# Mutating a nanobody against a DUF1311 domain-containing protein

The target was a DUF1311 domain-containing protein from the Pseudomonas aeruginosa group.

Target sequence: MRRLFGLLFLCATANAAEPTFIQKLDGLAAQCAVDGSRKYTEAELALRDHGESSKQYKAALGDAYTAASSCVQVSLPKGRDALRSEALKSPNLKERLADAYAAWVGYMDWLKTPHSWADDGAQKSAYETARNRLQAEIDIQ

Starting nanobody, numbered sequentially: DVQLQESGGGLVQAGGSLRLSCAASGSILSFAMVGWWRQAPGKEREFVARIFSDGFTQLADSVKGRFTISIDSAENTLALQMNRLKPEDTAVYYCFAFRLGLYWGQGTQVTVSS

Every binding outcome here was computed from predicted structures, and nothing was measured.

## CDR3 and the CDR2 aromatics

The first design, F52W/F56Y/L100K, was predicted to bind far worse than the starting nanobody. Originally, the binder's CDR2 had placed Phe52 against target Gln23 and Phe56 against target Ala17, Glu18 and Pro19. In CDR3, Leu100 had nestled among target Tyr107, Lys124, Tyr127 and Glu128. The mutant could not be placed reliably on the target. A lysine may have been a poor fit between tyrosines and beside another lysine, but the three mutations could not be judged separately, and none was kept.

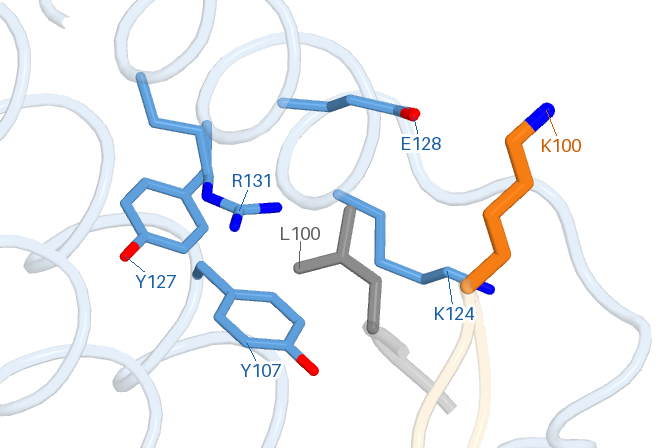
L100K is laid onto the earlier pose, with the old side chain gray, the new one orange, and target Tyr107, Lys124, Tyr127 and Glu128 blue. The close-ups each come from a single predicted structure, whose polar contacts are dashed; a bond that most other predictions lack is treated as absent in the text.

L102G, also made in the starting nanobody, was predicted to be severely damaging and was dropped. Leu102 in the binder's CDR3 had covered target Ala33, Val34 and Trp117, and with glycine there the complex had no dependable arrangement. Glycine offers no side chain to such a hydrophobic patch and also makes a loop more flexible, so either effect could have contributed.

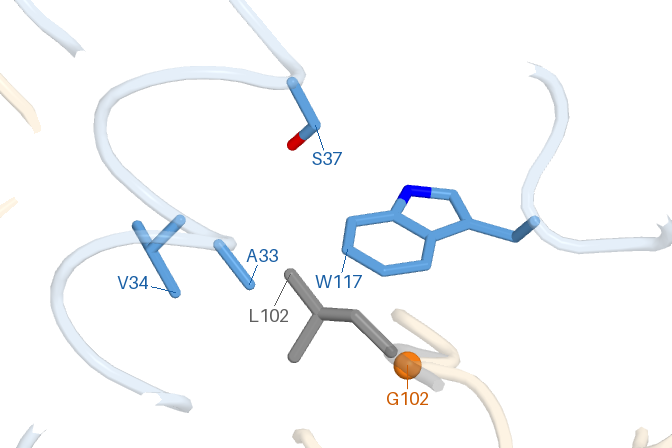
L102G is overlaid on the earlier pose beside target Ala33, Val34, Ser37 and Trp117.

F98W was predicted to boost binding and became the best design so far. Phe98 in the binder's CDR3 had rested on Ala29 and Ala30 of a target helix. Tryptophan kept both contacts and also reached target Asp26 and Tyr107. Alanines leave room on a helix face for a broad ring, and the larger indole probably filled that room more completely.

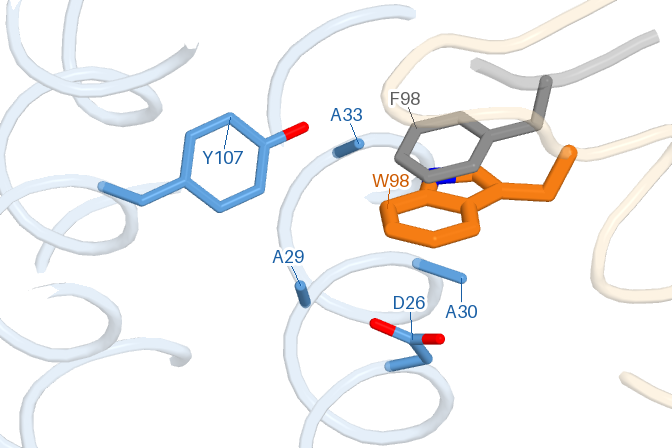
F98W is shown with target Asp26, Ala29, Ala30 and Tyr107.

Adding L100G to the Trp98 design was predicted to diminish binding sharply, so the leucine stayed. Binder Leu100 had lain against target Tyr107, Lys124, Tyr127 and Glu128, with backbone hydrogen bonds to the first two. The glycine version gave no trustworthy model of the complex. This single mutation suggested that the loop needed leucine's nonpolar bulk, its more restricted backbone, or both.

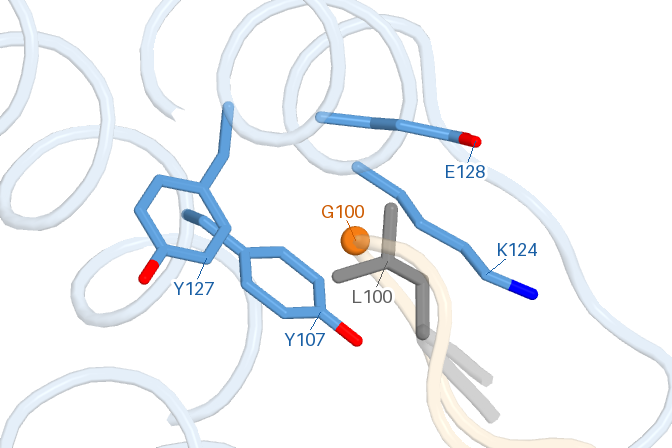
L100G appears among target Tyr107, Lys124, Tyr127 and Glu128.

The combination F52W/F56Y/L100G was predicted to be strongly deleterious relative to the Trp98 design and was discarded. Before the change, binder Phe52 had touched target Gln23, binder Phe56 had touched target Glu18, Pro19 and Gln23, and binder Leu100 had occupied its tyrosine-lined site. Afterwards no convincing binding mode emerged. L100G had been enough to do that alone, so the result said little about the CDR2 mutations.

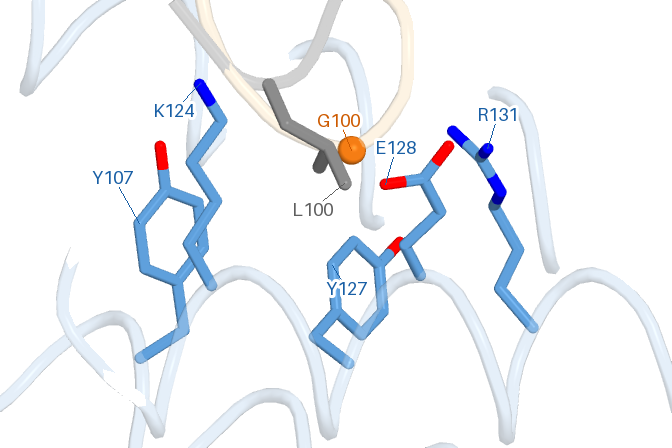
L100G from the triple mutant is drawn near target Tyr107, Lys124, Tyr127, Glu128 and Arg131.

F52W by itself was predicted to be neutral, leaving the Trp98 design as the best so far. The binder's new tryptophan extended from target Gln23 to Asp26 and Gly27, while Met33 in its CDR1 lost contact with target Asp26 and Ala30. The gain and the loss along this helix may have cancelled out.

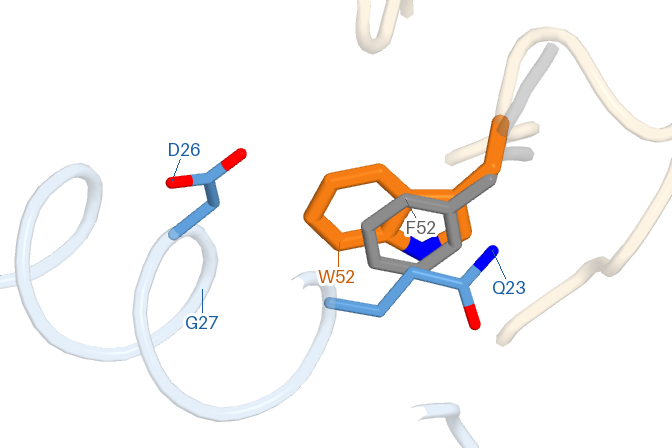
F52W is shown beside target Gln23, Asp26 and Gly27.

## The flanks of the three loops

A32S/F52W/L102V was predicted to be advantageous, and all three mutations joined Trp98 in the best design so far. Binder Ser32, like the alanine before it, only grazed target Asp26 and Arg131, and binder Trp52 again spanned target Gln23, Asp26 and Gly27. In CDR3, Val102 gave up target Val34 but stayed on Ala33 and Trp117, adding a backbone hydrogen bond to the latter.

Nearby, binder Phe96 picked up target Val34 and binder Tyr103 met target Trp117, although the binder's Met33 left target Asp26 and Ala30 and its Trp37 left target Gln31. Valine may have let CDR3 settle closer while retaining the hydrophobic surface that glycine had lacked, but its contribution was not isolated.

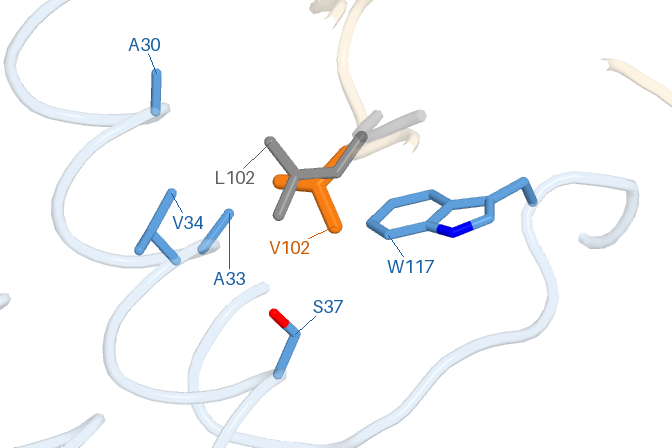
L102V is pictured with target Ala33, Val34, Ser37 and Trp117.

F56Y/T57A/G101D was predicted to bind much worse than that design and was not carried forward. Binder Tyr56 touched target Ala17, Glu18 and Pro19 just as phenylalanine had, and binder position 57 had no consistent target contact as either threonine or alanine. In CDR3, Gly101 had only skimmed target Tyr107 and Trp117, whereas Asp101 formed a salt bridge with target Lys124. These contacts did not explain the loss.

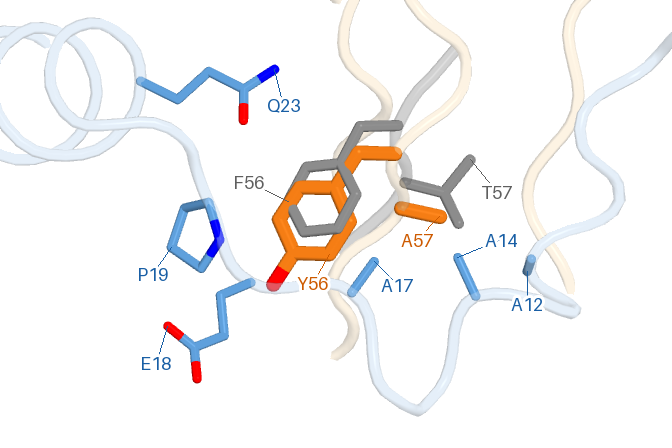
F56Y and T57A are shown with target Ala17, Glu18, Pro19 and Gln23.

M33I/Q58E/G101D was predicted to be beneficial, and the resulting nanobody became the best design so far. Binder Met33 had only brushed target Ala30, whereas Ile33 sat against target Asp26. Binder position 58 went from a marginal touch on target Pro19 to no regular contact. Binder Asp101 both leaned on target Lys124 and paired with its positive charge.

Elsewhere, binder Trp37 reached target Arg38, binder Glu44 gained a salt bridge to target Lys39, and binder Arg50 hydrogen-bonded to the backbone of target Gly27. The binder's Trp52, Phe56 and Trp98 lost contacts with target Asp26, Glu18 and Ala33, respectively. The charge pairs and a better seat along the helix were plausible reasons for the gain, though no one mutation could be credited.

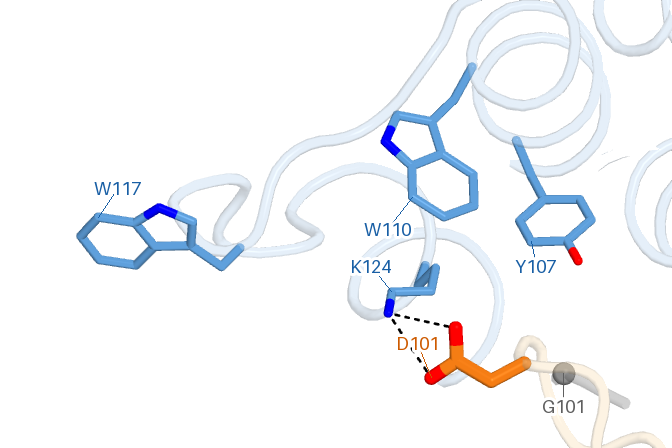
G101D is drawn with target Tyr107, Trp110, Trp117 and Lys124.

S32D/R50L/D54L was predicted to be highly damaging and was set aside. In the best design so far, the binder's Ser32, Arg50 and Asp54 had hydrogen-bonded to target Arg131, the Gly27 backbone and Gln23, respectively. Binder Asp32 made a salt bridge to target Arg131 but also brought its negative charge close to target Asp26. The two leucines, whose side chains cannot form hydrogen bonds, hardly reached the target.

Binder Leu100 gained contact with target Arg131, but binder Arg99 came near that same positive charge, and binder Val102 left target Ala33 and Ser37. Lost hydrogen bonds and repulsion between like charges probably outweighed the new salt bridge.

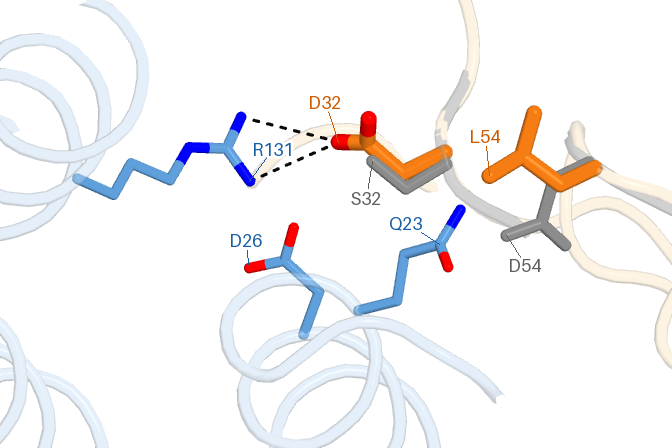
S32D and D54L appear with target Gln23, Asp26 and Arg131, with the old binder laid onto the new pose.

## The aromatic contacts and the CDR3 tip

F56Y alone was predicted to be tolerated, with essentially no change, and phenylalanine was retained. Either ring on the binder lay against target Pro19 and Gln23, so the added hydroxyl appeared to offer little. Binder Ser32 also lost its hydrogen bond to target Arg131. With F56Y neutral here and G101D present in an improved design, T57A became the main suspect in the earlier F56Y/T57A/G101D result. However, the backgrounds differed and T57A was not tested alone.

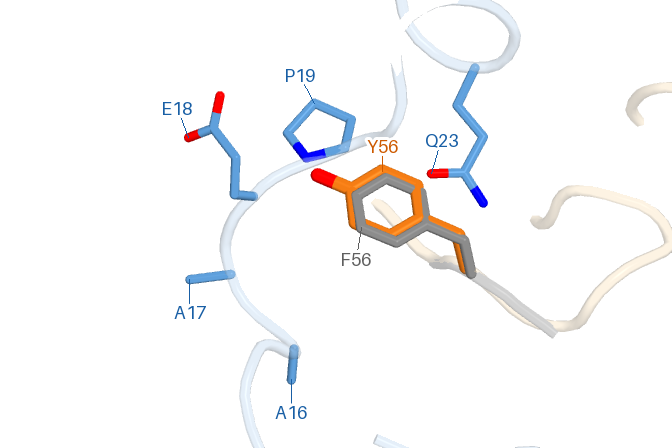
F56Y is shown near target Glu18, Pro19 and Gln23.

W52N/W98Y/D101Q was predicted to diminish binding greatly, and the best design so far stood. Binder Trp52 had covered target Gln23 and Gly27 and hydrogen-bonded to the Gln23 backbone. Binder Trp98 had stretched across target Asp26, Ala29 and Ala30 and hydrogen-bonded to target Tyr107, while binder Asp101 had paired with target Lys124. The mutant's position on the target was too uncertain to interpret. Shrinking two large side chains and removing a charge presumably weakened several anchors together.

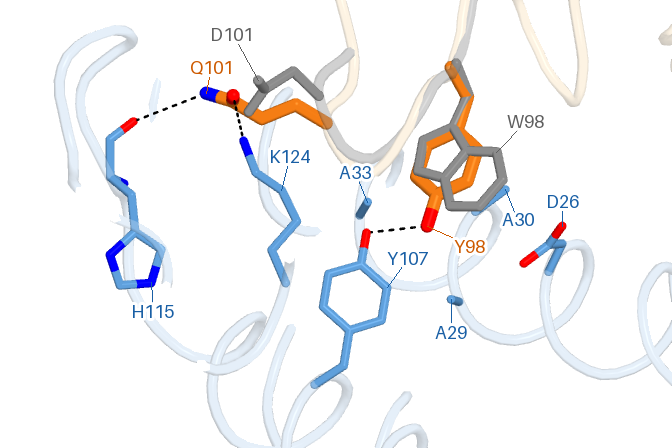
W98Y and D101Q are drawn with target Asp26, Ala29, Ala30, Tyr107 and Lys124.

With F56V/W98T/L100R, the nanobody was predicted to bind far worse, so these mutations were dropped. They removed the binder's ring from target Pro19 and Gln23, its indole from the surface around target Ala29 and Ala30, and its leucine from beside target Tyr107 and Tyr127. No reliable complex was obtained. Threonine was probably too small to replace the indole, and arginine may have been unwelcome near target Lys124, but their separate effects were unknown.

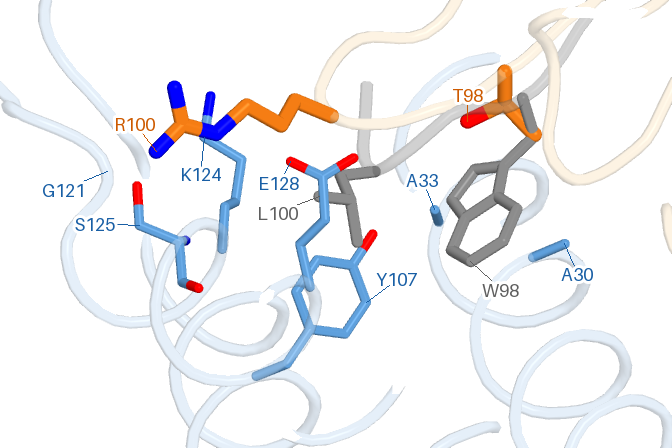
W98T and L100R are laid onto the earlier pose near target Ala30, Tyr107, Lys124 and Glu128.

## Binder positions 33 and 50 along the target helix

I33F was predicted to be strongly deleterious and was rejected. Binder Ile33 had contacted target Asp26, whereas phenylalanine lay on target Ala30 and the nanobody shifted. The binder's Trp37 moved from target Arg38 to Gln31, its Glu44 lost the salt bridge to target Lys39, and its Arg50 lost the hydrogen bond to target Gly27. New contacts from binder Trp52 and Phe56 to target Asp26 and Glu18 did not compensate. The ring seemed not to fit the earlier arrangement.

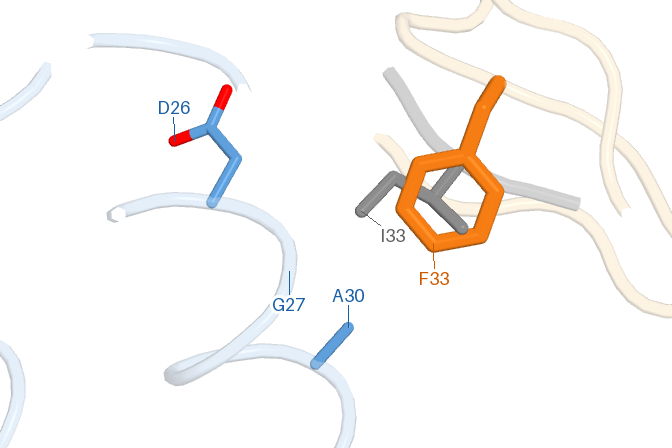
I33F is shown with target Asp26, Gly27 and Ala30.

R50H was predicted to diminish binding, though less drastically, and arginine was kept. Arg50 in the binder's CDR2 had lain over target Gly27 and hydrogen-bonded to its backbone, while histidine made no lasting contact. Binder Trp52 also lost its contact with target Gly27 and its hydrogen bond to target Gln23, and binder Trp37 again traded target Arg38 for Gln31. Glycine leaves a helix backbone accessible, but histidine, like leucine earlier, was probably too short to reach it.

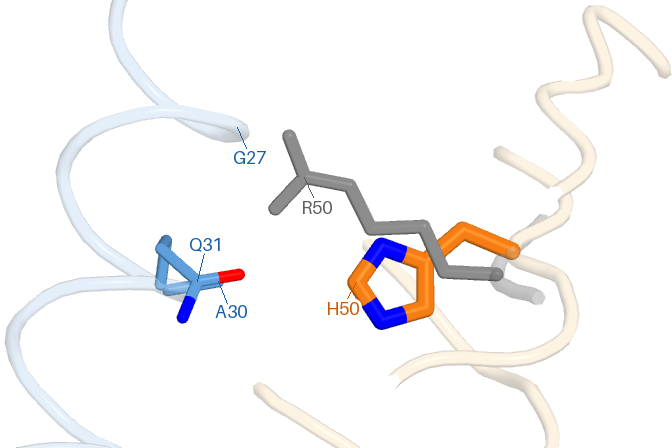
R50H appears alongside target Gly27, Ala30 and Gln31.

I33L was predicted to be very damaging and was not adopted. The binder's leucine lost isoleucine's contact with target Asp26 and scarcely met target Ala30. Binder Trp52 and Trp37 lost the same contacts as with R50H, while the binder picked up target Gln31 and Glu18. Because leucine and isoleucine are the same size, shape was the likely cause. Isoleucine branches next to the backbone, which leucine, phenylalanine and methionine do not.

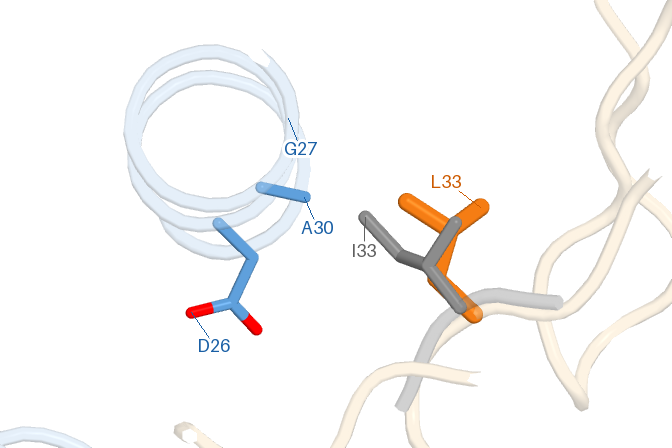
I33L is pictured beside target Asp26, Gly27 and Ala30.

## The whole interface

The best design overall carried A32S/M33I/F52W/Q58E/F98W/G101D/L102V and was predicted to bind far better than the starting nanobody, with a confidently modelled interface.

Final sequence: DVQLQESGGGLVQAGGSLRLSCAASGSILSFSIVGWWRQAPGKEREFVARIWSDGFTELADSVKGRFTISIDSAENTLALQMNRLKPEDTAVYYCFAWRLDVYWGQGTQVTVSS

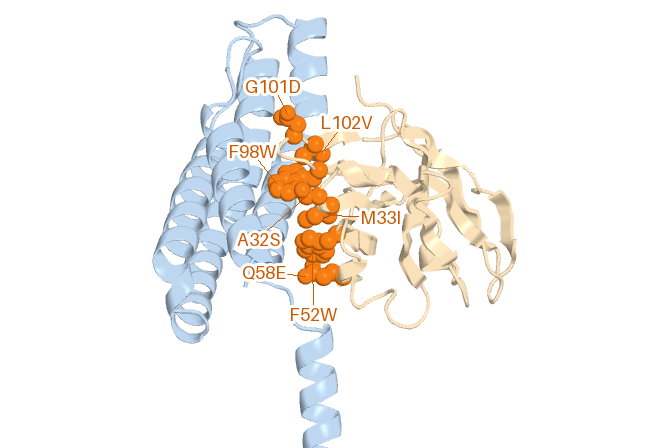
The final complex is shown with the target pale blue, the binder pale orange and the side chains that differ from the start as orange spheres.

The predictions favored a binder built around a hydrophobic CDR3: tryptophan at 98 over target Ala29 and Ala30, leucine at 100 against target Tyr107 and Tyr127, and an aliphatic residue at 102 on target Ala33 and Val34. F98W was the only gain traced to a single mutation. Further along the target helix, they favored the binder's Ile33 against target Asp26 and the long hydrogen-bond donor Arg50 at target Gly27. Binder positions 52 and 56 each accepted a second aromatic residue.

Polar contacts surrounded this core in the favored model, although none was tested by a single mutation. The binder's Asp101, Arg99, Ser32 and Asp54 met target Lys124, Glu128, Arg131 and Gln23, respectively. In the nanobody framework, Glu44 paired with target Arg38 and Lys39, while Trp37 and Trp104 covered target Val34.

The predictions argued most directly against glycine at binder position 100 or 102, leucine or phenylalanine at 33, and histidine at 50. Less certainly, since the mutations came in combinations, they also disfavored a positive charge at 100, a smaller side chain at 98, and replacing the hydrogen-bonding residues of CDR2 with leucines.